A helical minibinder against a streptococcal PepSY domain-containing protein

An exposed loop tryptophan stands out at this site, among strands and loops crowded with aspartate and glutamate. The target is a PepSY domain-containing protein from Streptococcus, and the binder is a helical protein of 75 residues. All structures and effects on binding are a model's predictions, presumably reasonable, and none has been measured.

Target sequence: MKTKQKKIALKDSKITEDKVEQLRIKEEIDDGISVFDIDFNTKDSKYEYIISTKTGKIIDKSIEQKQWIVSDKEKSIIIDSNKAEVIALQDAGVVDKETIQVNVKEEFEDSLKVYEVRFKTEDKEYEYTIDVSGNILDKSIDTIDE

Starting binder sequence: NERRRRKVAYLAEKIRYYKEQGGRIARRLYRRAKRKAKLPLAAFLRKNYGLTPQEGYRYLRDEENARRVVREVLQ

Predicted structure:
């Protein structure tokens, strides 16, 4: 059982087992649902998967970069919020007509800037953090509750 | 930079709270709060420790360092 869910997470992330570091699998009950909480790292990123123990469906997932390089405003190329939205939709493999409630928010601190892109499809909620150079720093994809 | 300290402290408190609650909704809120904290935390480290954003995130990779920074912000 745990081996099957590990394979599901590795197949979804497209990470080969030789690249996996610090794999942890925890069985727990989330809101009355039995799940495996699978955490692992690669050289560059941290992954978390929430997978139903009964169906093997991926309920939620998140990927964050270990090194979060936030470009200063002095970089030569700075994307705008529209480009950040395009980057997020392309990464998700979602077309405009499938989206609901697209929201892009700029966040600033002492000249450090990111775009927070949020959108939904009928069954999933997406959140992206994208820097001004177009790098995806974090993303999470969560199943919408009924 | 008192405003930034308060913002980081608020987010750190929410991160701790949601992490302790468990469940899918709390886990999502934990991730969202953590994501929202990354930018002001990087700015805090740049201002108070003289670190570039990249150096700041490398510094926070160590769980003890990250825990210490959160504690300093909450005080």
């Amino acid at each position: 059982m745990k081996t099957k869910q590990k394979k599901i997470a590795l197949k979804d992330s497209k990470i080969t087992e030789d690249k996996v570091e610090q794999l942890r699998i925890k069985e727990e009950i989330d809101d009355g649902i039995s799940v495996f909480d699978i955490d692992f790292n690669t050289k560059d990123s941290k992954y978390e998967y929430i997978i139903s123990t009964k169906t093997g469906k991926i309920i939620d997932k998140s990927i964050e970069q270990k090194q979060w390089i936030v470009s200063d405003k002095e970089k030569s190329i700075i994307i705008d919020s529209n480009k950040a939205e395009v980057i997020a939709l392309q990464d998700a493999g979602v077309v405009d007509k499938e989206t609901i409630q697209v929201n892009v928010k700029e966040e600033f601190e002492d000249s450090l800037k990111v775009y927070e892109v949020r959108f939904k499809t009928e069954d999933k909620e997406y959140e992206y953090t994208i820097d001004v150079s177009g790098n995806i720093l974090d993303k999470s994809i969560d199943t919408i509750d009924e | 930079n008192e405003r930034r300290r308060r913002k980081v402290a608020y987010l750190a408190e929410k991160i701790r709270y949601y992490k302790e609650q468990g469940g899918r909704i709390a886990r999502r809120l934990y991730r969202r709060a953590k994501r929202k904290a990354k930018l002001p935390l990087a700015a805090f480290l740049r201002k108070n420790y003289g670190l570039t954003p990249q150096e700041g995130y490398r510094y926070l990779r160590d769980e003890e360092n990250a825990r210490r920074v959160v504690r300093e912000v909450l005080q």

Binder helix 2 lays arginines and lysines across the acidic strands, helix 1 reaches target Glu109 and Asp110, and helix 3 meets the loop bearing that tryptophan, Trp68. Each trial makes swaps in the running best, initially the starting binder. Swapped positions always belong to the binder.

Trial 1. The variant with Gln54→Phe, Tyr57→Met, Arg58→Pro and Arg61→Thr is predicted to have much lower affinity. No reliable complex emerges. Gln54 and Tyr57 had rested on target Ile69 and Trp68, and proline may also distort helix 3.

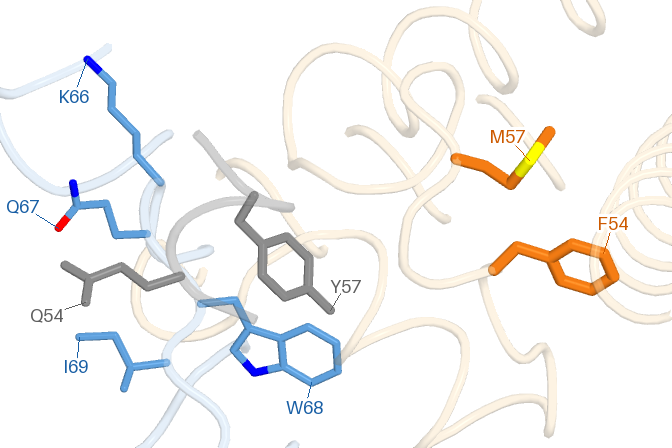
Gln54→Phe and Tyr57→Met on the earlier pose near target Gln67, Trp68 and Ile69, with old side chains gray, new ones orange and target residues blue. The close-ups each come from a single predicted structure, whose polar contacts are dashed; the text goes by what most predictions agree on, which may be fewer bonds.

Trial 2. If Gly23→Gln, Arg31→Ala, Pro53→Glu and Tyr57→Phe are tested, they should come out far behind the running best. The binder's placement becomes uncertain. Alanine cannot keep the salt bridges from Arg31 to target Glu48 and Asp142, and Glu53 brings charge to nonpolar target Val70 and Leu112.

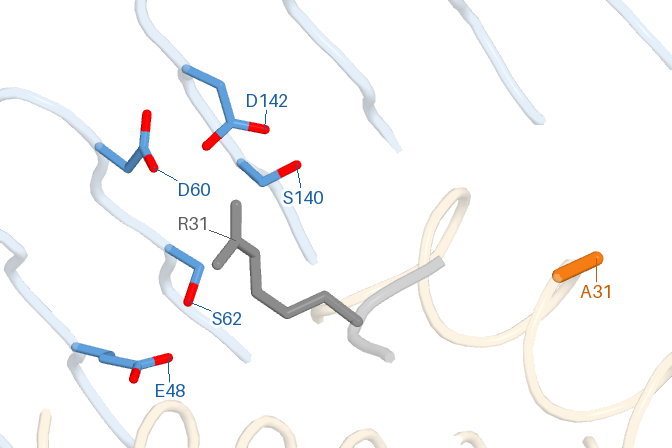
Arg31→Ala on the earlier pose near target Glu48, Ser62 and Asp142.

Trial 3. Arg35→Leu with Pro53→Gly, against the running best, is predicted to be stronger. Position 35 gives up a salt bridge to target Glu127 and a hydrogen bond to Thr129, settling against Asp138. Gly53 only grazes target Leu112. These thinner contacts do not explain the gain. Both swaps carry forward.

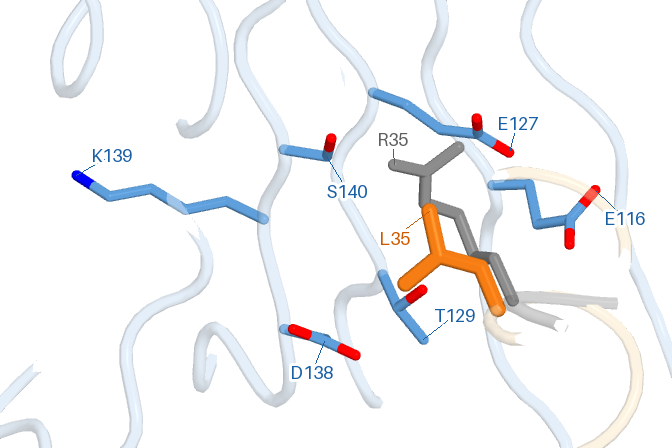
Arg35→Leu near target Glu127, Thr129 and Asp138.

Trial 4. Gly53→Leu, Tyr57→Thr and Arg61→Phe together are predicted to enhance affinity greatly. Leu53 fits against target Trp68 and Leu112. Where Tyr57 only brushed target Leu137, threonine contacts Gln67 and Trp68 and hydrogen-bonds to the Trp68 backbone. Phe61 trades arginine's bond to the target Lys66 backbone for packing against Lys46, Glu64 and Lys66. Helix 3 appears better seated, though no single swap can be credited. All three carry forward.

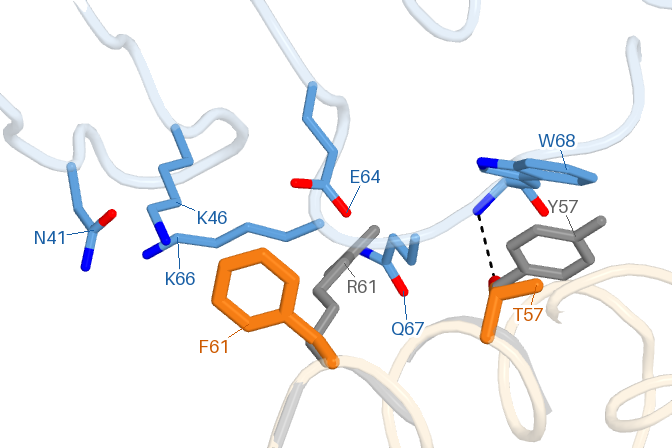
Arg61→Phe and Tyr57→Thr, with the old binder on the new pose, near target Lys46, Glu64, Lys66 and Trp68.

Trial 5. Arg28→Leu, Arg46→His and Leu53→Asp should fall far behind the running best. The model finds no dependable arrangement. Leucine forfeits salt bridges to target Glu125 and Asp142, Arg46 had hydrogen-bonded to target Ser111, and aspartate probably suits the Trp68 and Leu112 surface poorly.

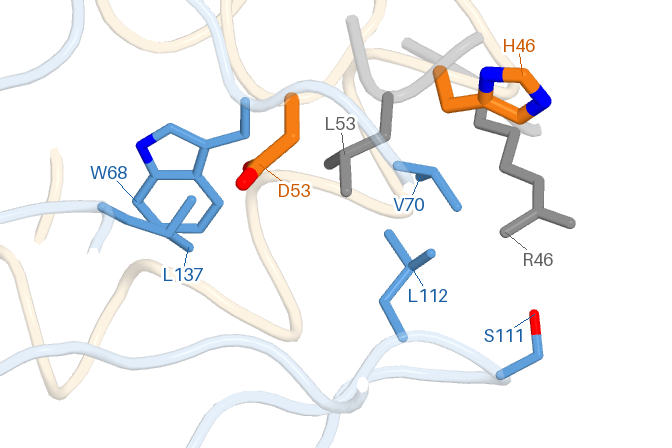
Leu53→Asp and Arg46→His on the earlier pose near target Trp68, Ser111 and Leu112.

Trial 6. Compared with the running best, Arg24→Gln with Leu39→Ala is predicted to be far weaker. Docking is unresolved. Glutamine lacks the charge that paired with target Asp60 and Asp145, and alanine is probably too short to cover target Phe108, Leu112 and Val114.

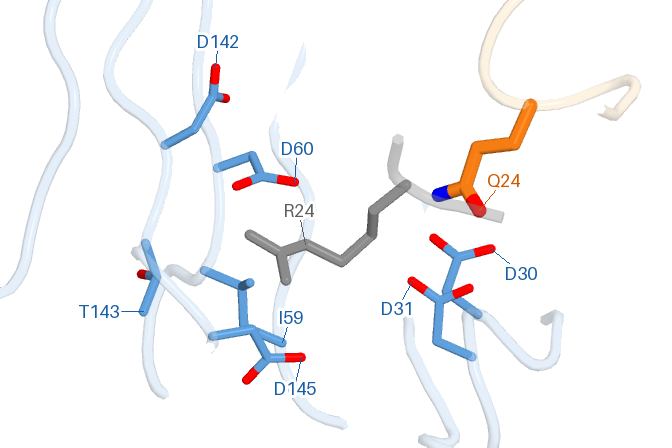
Arg24→Gln on the earlier pose near target Asp30, Asp60 and Asp145.

Trial 7. The Ile25→Val, Leu39→Phe and Arg58→Phe variant is expected to lose much affinity. It yields no trustworthy pose. Ile25 had no steady contact, but phenylalanine may crowd the space Leu39 filled beside target Leu112 and Val114, and Phe58 cannot keep arginine's hydrogen bond to target Gln67.

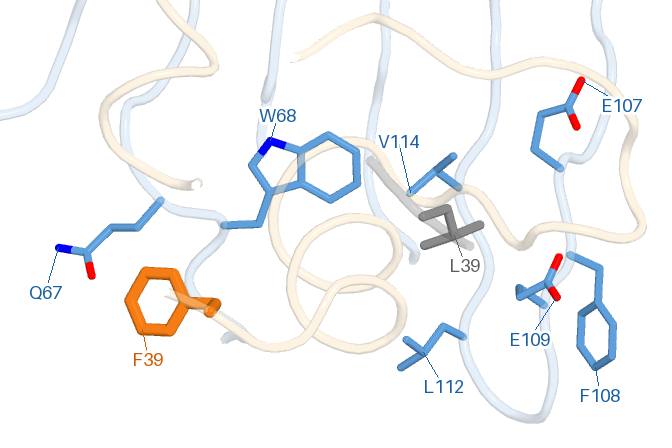
Leu39→Phe on the earlier pose near target Phe108, Leu112 and Val114.

Trial 8. If tested, Arg4→Leu, Arg31→Glu, Arg32→Lys and Arg46→Thr should trail the running best by a wide margin. The complex is poorly defined. Leu4 cannot pair with target Glu109 and Asp110, while Glu31 reverses a charge that faced target Asp138, plausibly creating repulsion.

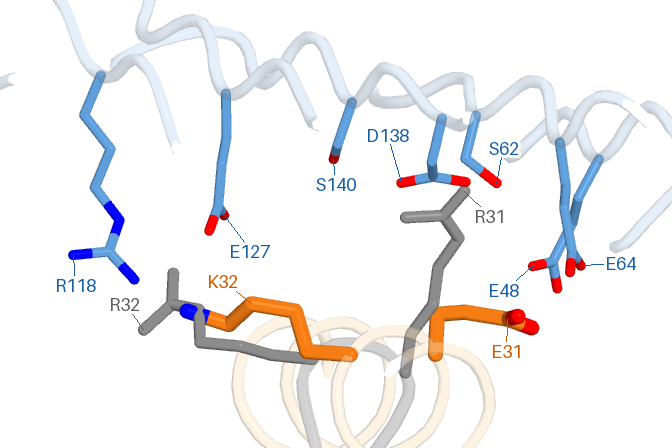
Arg31→Glu and Arg32→Lys near target Arg118, Glu127 and Asp138.

Trial 9. Arg28→Asp, Arg31→Gln and Phe61→Trp versus the running best: far weaker, by prediction. No convincing pose is found. Asp28 would face the carboxylates of target Glu125 and Asp142, and tryptophan may be too bulky between target Lys46 and Lys66.

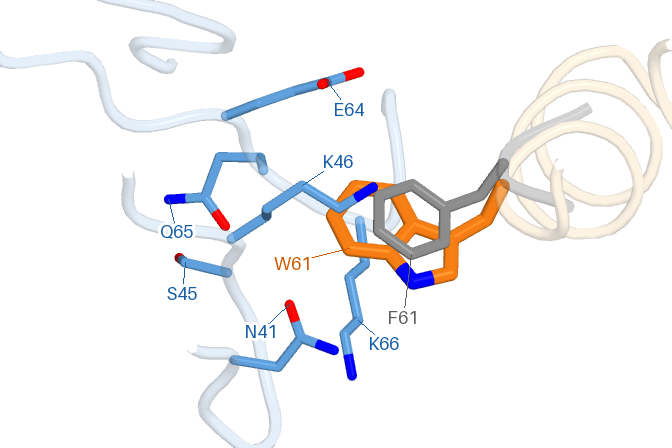
Phe61→Trp near target Lys46, Glu64 and Lys66.

Trial 10. Arg31→Gln, Leu35→Ile and Thr57→Ser together are predicted to be about neutral for affinity. Gln31 hydrogen-bonds to target Glu48 in place of Ser62 and loses the Asp138 salt bridge. Ile35 contacts target Glu64 as well as Asp138, and Ser57 preserves the bond to the Trp68 backbone. Glutamine's tolerance here suggests that the other swaps drove the loss in trial 9. The running best is unchanged.

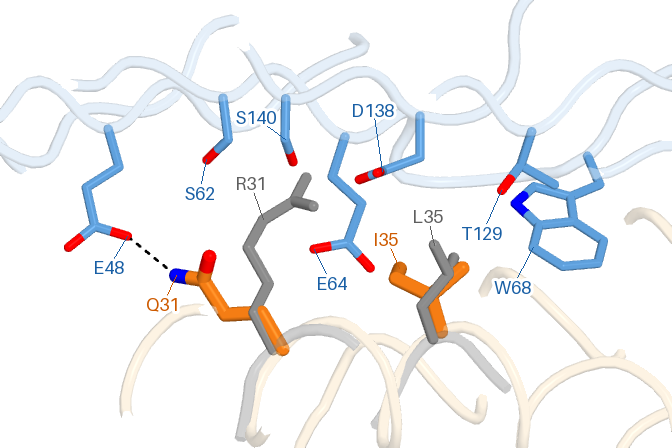
Arg31→Gln and Leu35→Ile near target Glu48, Glu64 and Asp138.

Trial 11. Arg24→Trp, Leu35→Lys and Arg58→Tyr should finish far behind the running best. The binding mode is undetermined. Tryptophan cannot form salt bridges with target Asp60 and Asp145, and any attraction between Lys35 and target Asp138 appears insufficient to compensate.

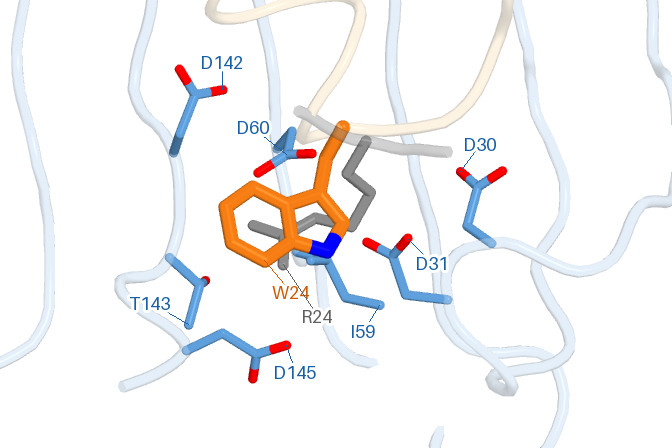
Arg24→Trp on the earlier pose near target Ile59, Asp60 and Asp145.

Trial 12. Relative to the running best, Lys7→His, Ile25→Tyr, Arg28→Tyr and Arg31→Tyr give far weaker predicted binding. The model cannot place the binder reliably. Largely neutral rings replace the charges that paired with target Glu107 and Glu109 (Lys7), Glu125 and Asp142 (Arg28), and Asp138 (Arg31).

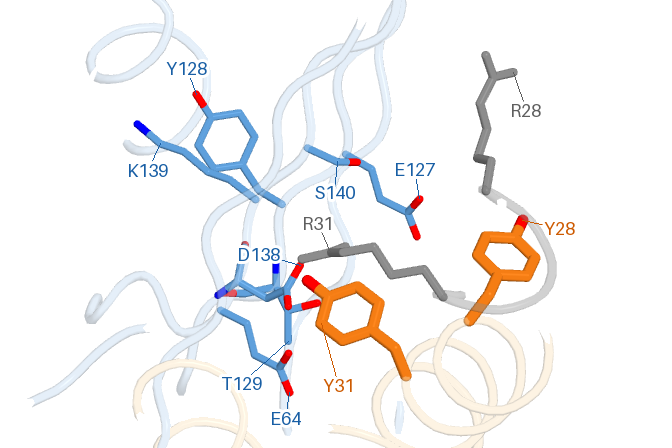
Arg31→Tyr and Arg28→Tyr on the earlier pose near target Glu127, Asp138 and Ser140.

Trial 13. The variant carrying Arg4→Lys, Gly23→Asn, Arg24→Met and Arg32→Lys shows a large computed drop in affinity. Its pose is uncertain. The lysines conserve charge, whereas Met24 removes it beside target Asp60 and Asp145. Replacing Gly23 might also strain the binder's loop.

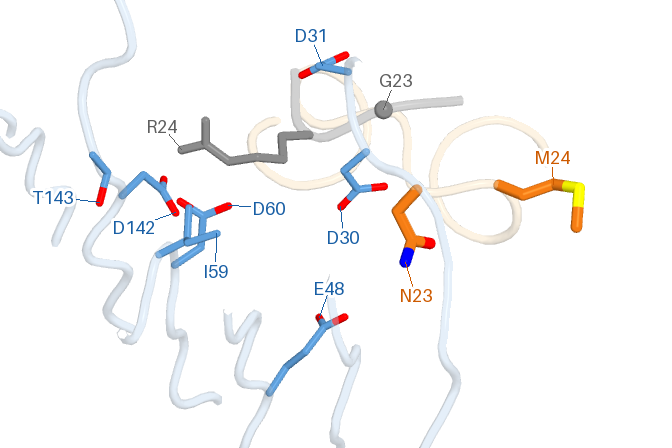
Arg24→Met and Gly23→Asn on the earlier pose near target Asp30, Asp31 and Asp60.

Trial 14. If Arg28→His and Thr57→Val are tested, they should rank far below the running best. No well-defined complex results. Histidine is shorter and mostly uncharged, a likely poor partner for target Glu125 and Asp142. Valine matches threonine's shape but has no hydroxyl to offer the target Trp68 backbone.

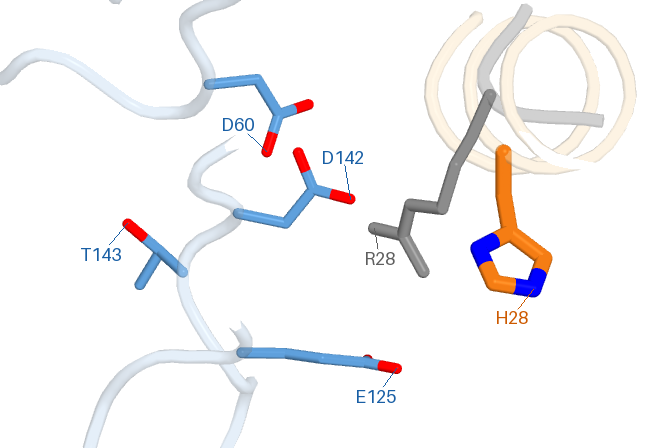
Arg28→His near target Glu125 and Asp142.

Trial 15. Arg4→His with Thr57→Ile, set against the running best, is predicted to be much weaker. His4 hydrogen-bonds to target Glu109 but loses the salt bridges to it and Asp110. Ile57 still touches target Trp68 without bonding to its backbone, and several helix 2 salt bridges also disappear. Together with the serine and valine variants, this suggests that a hydroxyl helps at position 57.

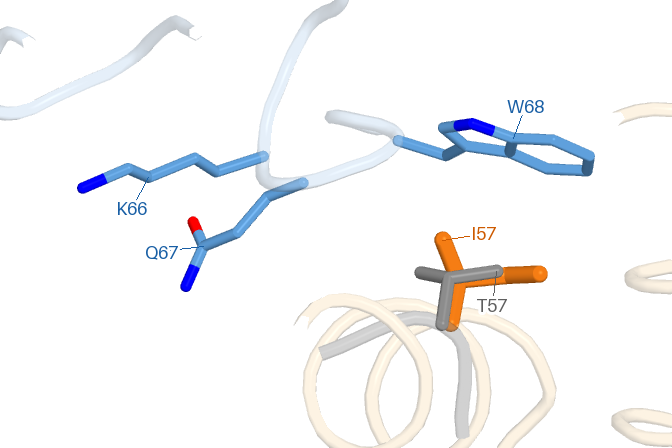
Thr57→Ile near target Gln67 and Trp68.

Trial 16. Lys7→Leu and Leu53→Arg are predicted to reduce affinity sharply. Leu7 loses the salt bridges to target Glu107 and Glu109 and makes no lasting contact. Arg53 reaches target Leu112 but no longer Trp68. The binder shifts, and its Leu39 leaves target Phe108, so the damage appears to spread beyond the swapped positions.

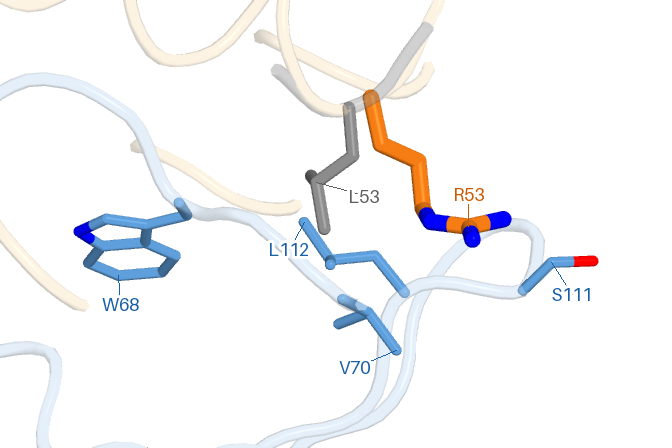
Leu53→Arg near target Trp68 and Leu112.

Trial 17. Arg24→Asp, Pro40→Ile and Phe61→Leu should come out behind the running best. Asp24 keeps a backbone hydrogen bond to target Asp31 but sits near the like charges of Asp31, Asp60 and Asp145. Ile40 retains contact with target Glu109, while Leu61 reaches only Lys66. The pose survives this charge reversal, so position 24 alone may not explain the larger losses in trials 6, 11 and 13.

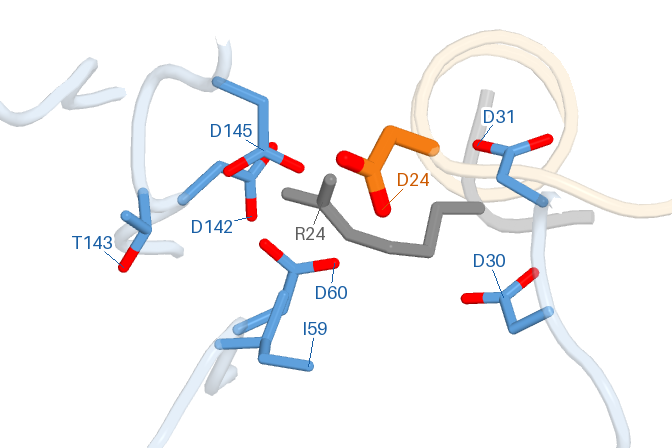
Arg24→Asp near target Asp31, Asp60 and Asp145.

Trial 18. Arg27→Phe with Phe61→Ala versus the running best: predicted to be far weaker. No reliable placement emerges. Phe27 offers no polar group to target Glu28, Asp30 or Glu48, all former salt-bridge partners, and Ala61 removes the ring that lay against target Lys46, Glu64 and Lys66.

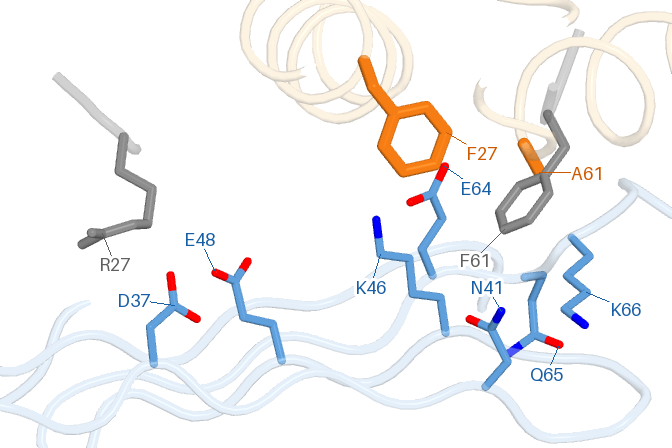
Arg27→Phe and Phe61→Ala on the earlier pose near target Lys46, Glu48 and Lys66.

Trial 19. The Gly22→Lys, Arg27→Tyr, Lys36→Arg and Arg46→Leu variant is predicted to enhance affinity. Tyr27 replaces arginine's salt bridges with packing and a hydrogen bond to target Glu48, presumably through the hydroxyl that phenylalanine lacks. Arg36 keeps the salt bridge to target Glu116, loses that to Glu107, and lies near positive Lys105 and Arg118. Lys22 and Leu46 make no steady contact, although Arg46 had bonded to target Ser111. The contacts do not clearly account for the gain. All four swaps carry forward.

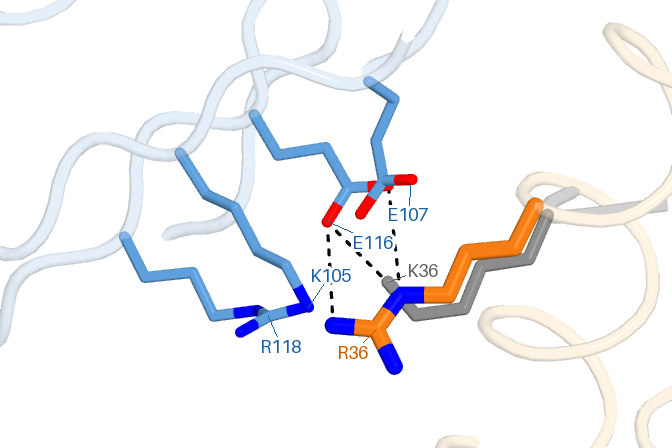
Lys36→Arg near target Lys105, Glu107, Glu116 and Arg118.

The best design overall combines trials 3, 4 and 19. It has a confidently modelled interface and is predicted to bind far better than the starting binder.

Final binder sequence: NERRRRKVAYLAEKIRYYKEQKGRIAYRLYRRAKLRAKLPLAAFLLKNYGLTLQEGTRYLFDEENARRVVREVLQ

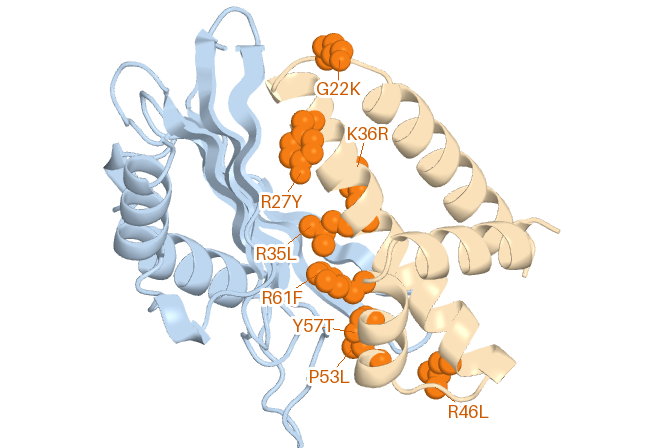
The final complex, with the target pale blue, the binder pale orange and side chains that differ from the start as orange spheres.

Because swaps always came in groups, preferences at single positions are inferences. The predictions favor positive binder side chains facing the target's acidic clusters: Arg4 and Lys7 at Glu109, Arg24 at Asp60, and Arg28 at Glu125 and Asp142. Not every arginine appears necessary, since binder position 27 accepts tyrosine, 31 glutamine and 46 leucine.

Around target Trp68 and Leu112, the predictions favor aliphatic packing from binder Leu39, Leu53 and leucine or isoleucine at 35. They also favor threonine or serine at binder position 57, bonding to the Trp68 backbone, and phenylalanine at 61 against target Lys46, Glu64 and Lys66. They disfavor variants with acidic residues at binder positions 24, 28 or 31, charge at 53, valine or isoleucine at 57, or a smaller or larger side chain at 39 or 61.